Reshaping a minibinder against molybdopterin-guanine dinucleotide biosynthesis protein B

The target is molybdopterin-guanine dinucleotide biosynthesis protein B, a bacterial protein associated with molybdenum cofactor biosynthesis. The site centers on a helix whose surface is largely nonpolar, together with the loop that follows it. A second helix near the C-terminus runs alongside, and charged side chains line the edges.

Target sequence: MSGPAVIAVSGVKNSGKTTFLEHVTPILRAMGLRVGIIKHDGHDFEPDVPGTDSRRLREAGAQAVAVYSANRWMLVCEEPDVALSDLLDQMRGMDVVLLEGQKHSDWPKIELVRAAVSNESVCRPDTLLALATDTGVRIPGVPALPLDGYEDAARLIFSCVKRL

The starting design is a helical minibinder of 87 residues: DPREEVREAFERELDEARKAGLTSEEISEALLLFARFVSSGGELSEESRREVRKYMQENGMSEEIVRFFFAIARVQNKLGFYPRLRQ

None of these binders has been made or tested, so every structure and every effect on binding is a prediction.

At the outset, the binder's first helix lays F10 over target I27, A30 and M31, and R7 against target M31 and F158. Binder R3, E11 and R18 form salt bridges with target D95, R155 and E151, respectively. The binder's second helix meets target P26, R29 and A30, while Q76 on its fourth helix hydrogen bonds to the target backbone. Each trial makes one or more replacements in the baseline, the best design found up to that point.

Trial 1 makes the replacement R7Y in the binder's first helix, and predicted affinity is about the same. The tyrosine rests against target M31 and F158, just as the arginine does. Arginine has a long hydrocarbon stem beneath its charged tip, and an aromatic ring can apparently cover the same nonpolar surface. Small contacts appear elsewhere, including binder I72 with target A30, but bring no clear advantage. The baseline keeps R7.

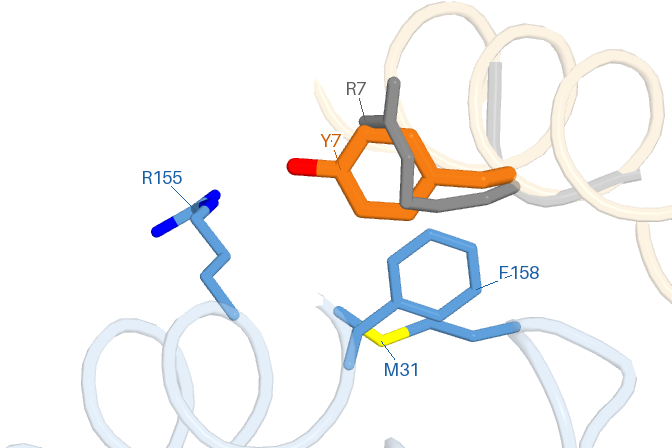
R7Y beside target M31, R155 and F158, with the old side chain in gray, the new one in orange and the target's residues in blue. Each close-up shows one of several predicted models, with close polar atoms joined by dashes; the text counts only contacts that most of the models share.

Trial 2 tries F10M, one turn along the same helix. The result is a far poorer predicted binder. Phenylalanine spans target I27, A30 and M31, whereas the methionine variant cannot be placed on the target with confidence. Both side chains are hydrophobic, so the likely difference is shape: a broad, rigid ring may fill this spot in a way that a slender, flexible chain cannot. F10 stays.

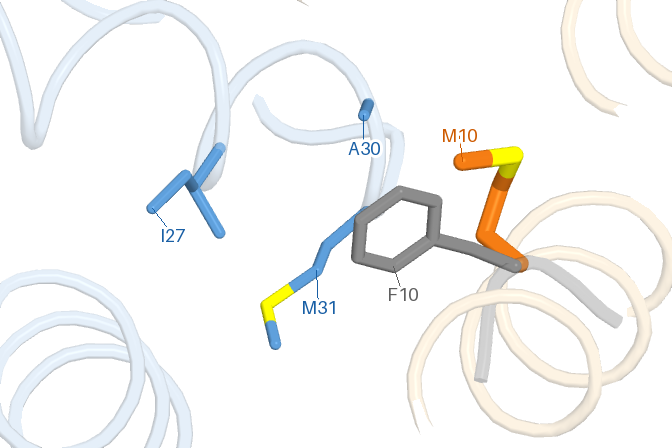
F10M with target I27, A30 and M31.

Trial 3 combines S28D and S39A in the second helix, leaving the modelled interaction essentially unchanged. Serine and aspartate at position 28 both only graze target H23. At position 39, a faint contact with target R29 gives way to equally faint ones with N71 and R72. Neither position takes a real hold on the target, which may explain the indifference. Neither replacement is kept.

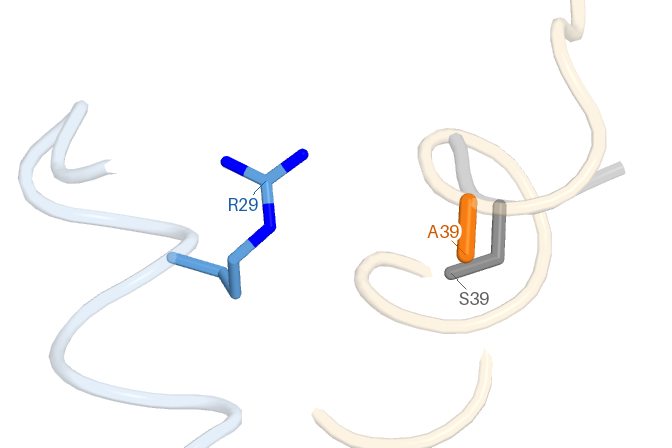
S39A near target R29.

With L14Y in trial 4, the modelled interaction gets much weaker. This first-helix leucine sits just at the edge of contact with target E151 and R155. The larger tyrosine presses against E151, but binder R18 loses its salt bridge to that residue, and binder F34 comes away from target R29 and A30. The ring seems to crowd a charge pair and disturb the fit farther off. The leucine remains.

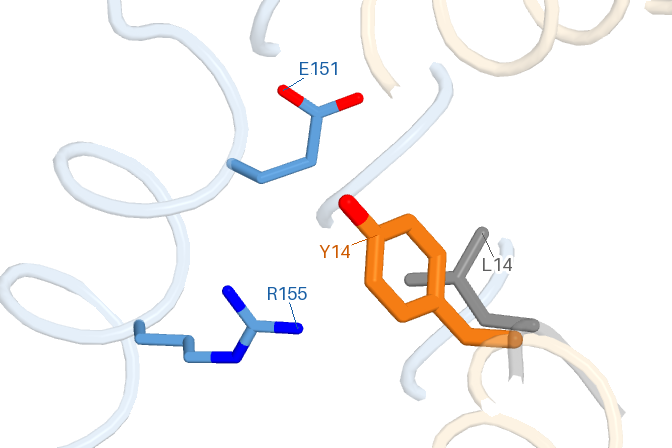
L14Y next to target E151 and R155.

Trial 5 introduces S28M, which is expected to enhance affinity. Where the short serine hardly reaches target H23, methionine lies across H23, P26 and I27 on the central helix. A long nonpolar side chain plausibly buries surface that serine leaves uncovered, and that the aspartate of trial 3 also fails to reach. As this is the only replacement, the gain can be assigned to it. The M28 design becomes the baseline.

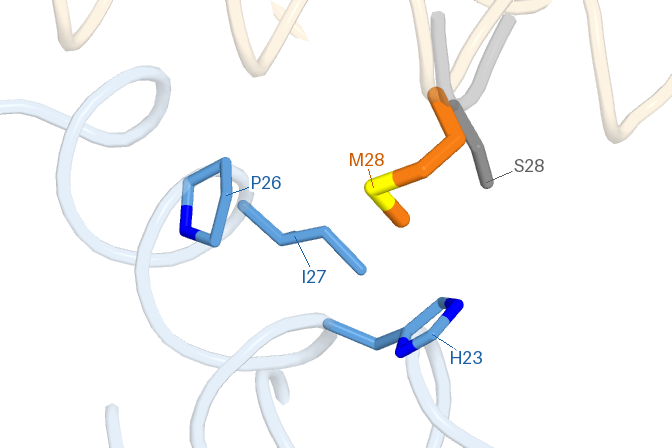
S28M alongside target H23, P26 and I27.

Trial 6 brings together R18A, F34P and R86N, and the design is far inferior by the score. No reliable bound arrangement emerges. Alanine cannot make R18's salt bridge with target E151. Proline removes the ring that meets target R29 and A30, and it tends to disrupt a helix such as the binder's second. R86N removes a positive charge near target R92, which might seem helpful, but the separate effects cannot be untangled. All three are dropped.

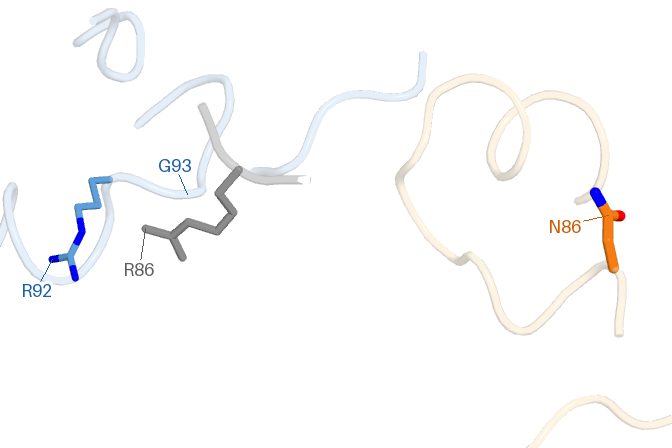
R86N near target R92 and G93, with the variant laid onto the earlier design's pose.

In trial 7 the replacements are R7Y, E11L and M28D, and predicted affinity is much lower. Y7 again covers target M31 and F158, and since it makes little difference alone in trial 1, it is the least likely culprit. Leucine at position 11 gives up the salt bridge with target R155 for only glancing contact. Aspartate at position 28 abandons P26 and I27 and scarcely meets H23. Either loss could matter, as could contacts lost by binder R3 and L32. The baseline is unchanged.

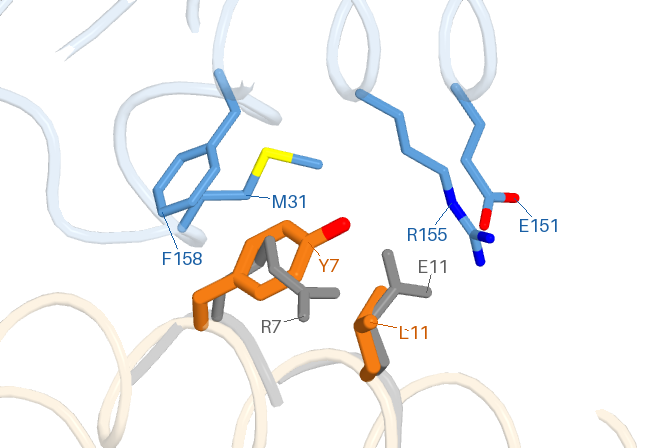
R7Y and E11L with target M31, E151, R155 and F158.

Trial 8 reverses a charge with E11K, which is expected to reduce affinity sharply. The glutamate pairs with target R155, while the lysine, positive like the arginine, only brushes it. Binder L14 gains a contact with target E151 and binder R3 loses one with F158. This single replacement, read alongside the leucine of trial 7, suggests that position 11 needs a negative charge facing R155. E11 is retained.

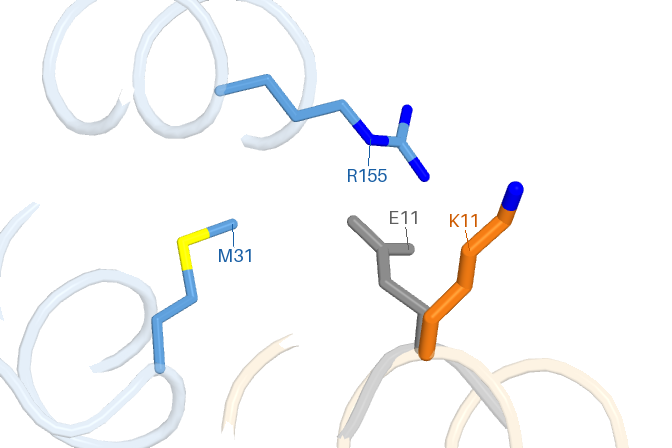
E11K with target M31 and R155.

Trial 9 makes S39N, I72V and P83R, producing a better predicted binder. Asparagine 39 turns serine's faint contact with target R29 into a hydrogen bond and adds a backbone hydrogen bond to R72. Its neighbor, binder S40, gains a backbone hydrogen bond to target N71. On the fourth helix, P83 has no consistent contact in the baseline, but arginine reaches out to form a salt bridge with target D95 and a hydrogen bond to the G32 backbone, despite the like charge of target R34 nearby. V72 comes only lightly against A30.

The new polar contacts appear to outweigh some losses, including binder F10 with target I27 and binder F34 with target A30. No replacement can be credited individually, and all three enter the baseline.

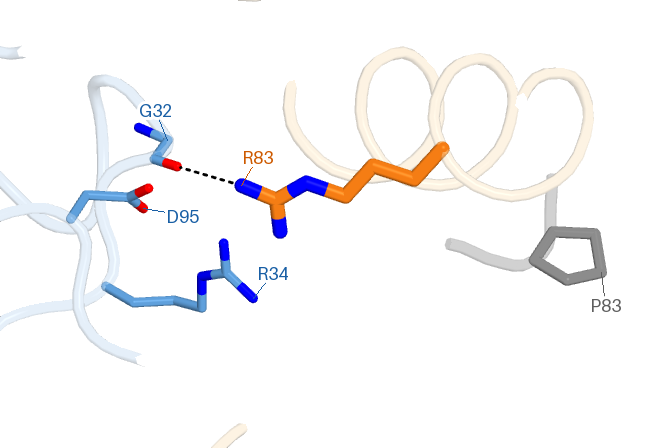
P83R with target G32, R34 and D95, the old binder laid onto the new pose.

Trial 10 tests L31R in the second helix, and the modelled interaction gets far weaker. The leucine sits against target I27, whereas the arginine variant yields no trustworthy pose. Placing a charge on this nonpolar patch probably means stripping away its water without offering a partner in return. L31 is kept.

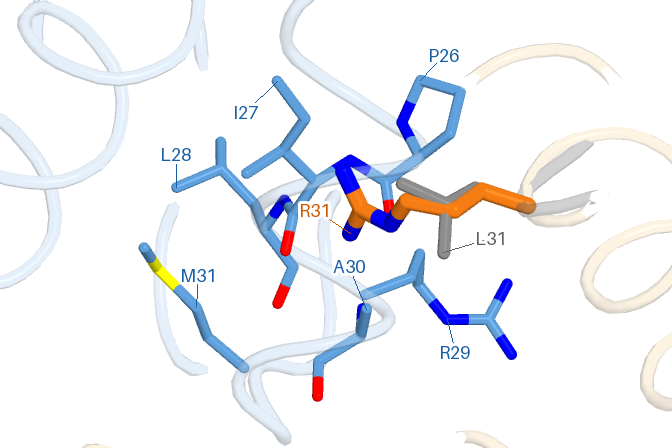
L31R by the target stretch from P26 to M31, with the variant laid onto the earlier design's pose.

For trial 11, R3Y, L31I and Q76G go in together, and predicted affinity is lower. Tyrosine 3 makes broad contact with target L33, F158, V161, R163 and L164 and hydrogen bonds to D95, but lacks arginine's salt bridge and its bond to the K162 backbone. Isoleucine 31 meets P26 instead of I27. Glycine 76 has no side chain to replace glutamine's hydrogen bonds to the R29 and A30 backbone, and may also loosen its helix. Contacts elsewhere shift in both directions, so the cause is uncertain. The baseline stands.

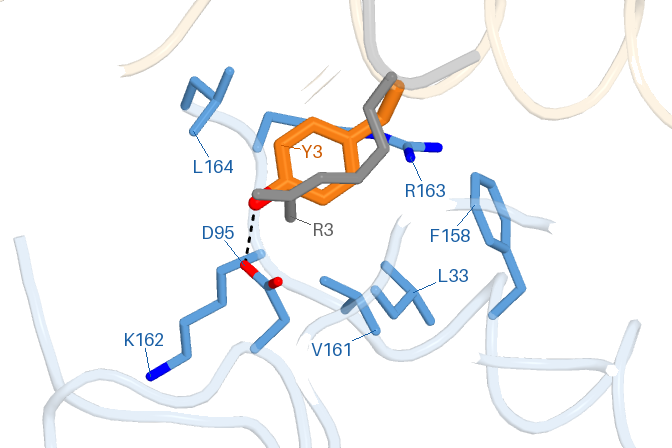
R3Y among target L33, D95, F158 and V161 through L164.

Trial 12, with R3N, S40A and Q76D, comes out roughly level by the score. The short N3 loses the salt bridge to target D95 and keeps only light contacts. D76 gives up the bonds to the target backbone, while A40 preserves the hydrogen bond to N71, which needs only the main chain. Binder F10 regains target I27, and binder F34 settles against R29 and A30, perhaps compensating. The contacts do not fully explain the tie, but it suggests that neither R3 nor Q76 is indispensable. Nothing is carried forward.

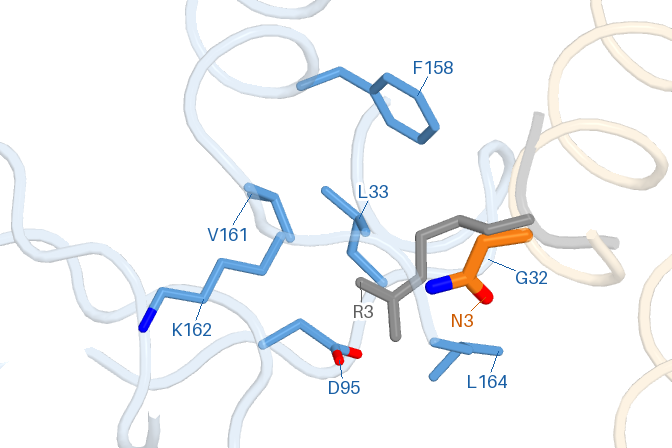
R3N with target G32, L33, D95, F158, V161, K162 and L164.

Trial 13 pairs A35D with Q76W and gives a much poorer predicted binder. Aspartate 35 forms a salt bridge with target R29, which alanine hardly reaches. Tryptophan 76 leans on R29 and G32 but loses glutamine's backbone hydrogen bonds, and the bond from binder S40 to target N71 disappears too. Since trial 12 tolerates losing the bonds at position 76, tryptophan's bulk or crowding around R29 may be the problem, though the two replacements cannot be separated. A new salt bridge is no guarantee of improvement, and both are discarded.

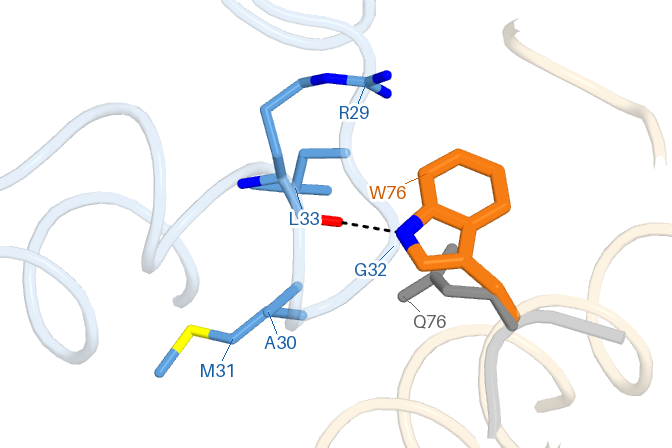
Q76W beside target R29, A30, M31, G32 and L33.

Trial 14 makes L32M and Q76N, and the modelled interaction gets stronger. Methionine 32 keeps leucine's contact with target P26 and extends to H23, joining M28 on that part of the helix. Asparagine 76, one carbon shorter than glutamine, hydrogen bonds to the backbone of A30 and G32 instead of R29 and A30, and nestles against A30. An amide suits the end of a helix, where backbone carbonyls lack their usual partners. Binder F34 and V72 also close onto A30, while binder R3 loses its contacts with target L33, F158 and V161. The gain belongs to the pair, and both join the baseline.

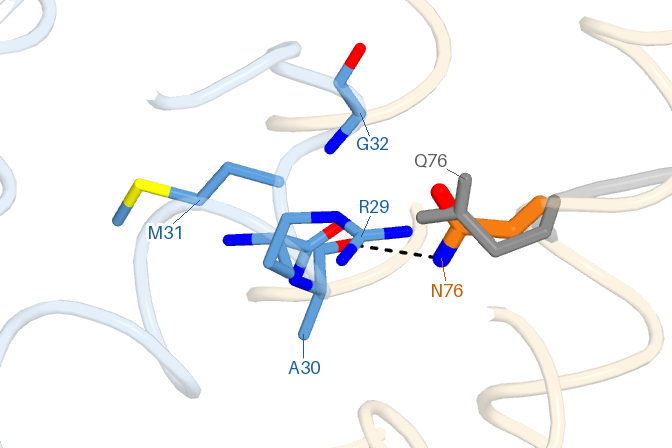
Q76N with target R29, A30, M31 and G32.

Trial 15 makes L31D, and the variant is greatly inferior by the score. In the baseline, this leucine covers target P26 and I27; with aspartate, the prediction finds no convincing placement for the binder. Opposite charges at this position, arginine in trial 10 and aspartate here, fare similarly, which points to a need for nonpolar contact. L31 stays.

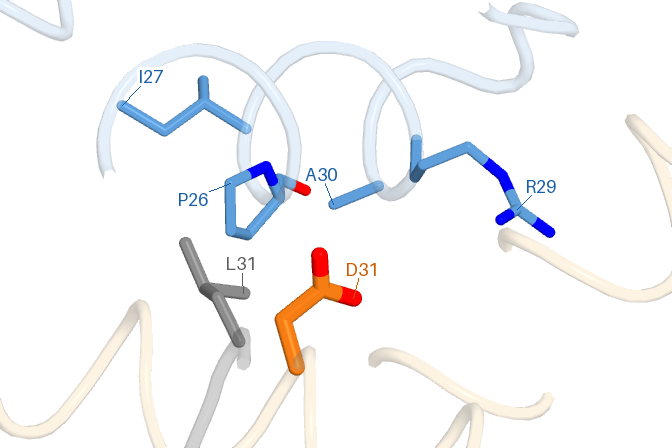
L31D near target P26, I27, R29 and A30, with the variant laid onto the earlier design's pose.

The best design overall comes from trial 14. It carries S28M, L32M, S39N, I72V, Q76N and P83R, and its predicted affinity is far higher than the starting design's, with a confidently modelled interface.

Final sequence: DPREEVREAFERELDEARKAGLTSEEIMEALMLFARFVNSGGELSEESRREVRKYMQENGMSEEIVRFFFAVARVNNKLGFYRRLRQ

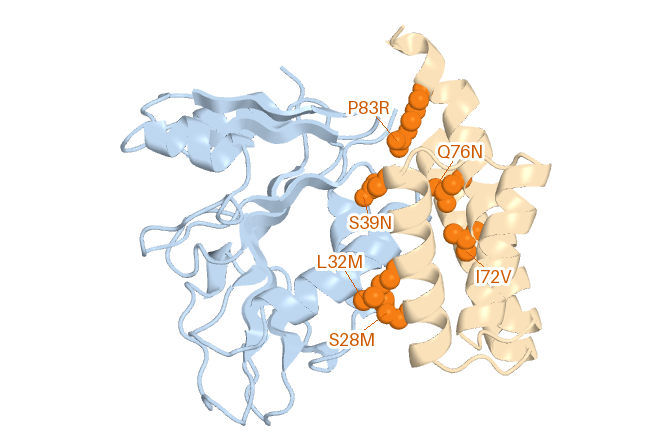
The final complex, with the target in pale blue, the binder in pale orange and the side chains that differ from the start as orange spheres.

The predictions favor a binder that covers the target's central helix with well-fitted nonpolar side chains. That means an aromatic ring at binder position 10 over target A30 and M31, leucine at 31 over P26 and I27, and methionine at 28 spanning H23, P26 and I27. Methionine at 32 extends this cover, and F34 and V72 flank A30. Position 7 accepts either arginine or tyrosine against M31 and F158.

Around that core, the predictions favor matched polar partners, most clearly glutamate at binder position 11 facing target R155. The best design also pairs binder R18 with target E151 and binder R3 and R83 with target D95, and uses asparagines at 39 and 76 to reach R29 and the backbone of A30 and G32. The individual worth of these is less certain, and R3 appears replaceable. The choices to avoid are a charge at position 31, a positive charge at 11, methionine in place of the ring at 10, and a bulky ring at 14. Proline at 34 and tryptophan at 76 are also suspect, though each is tried only alongside other replacements.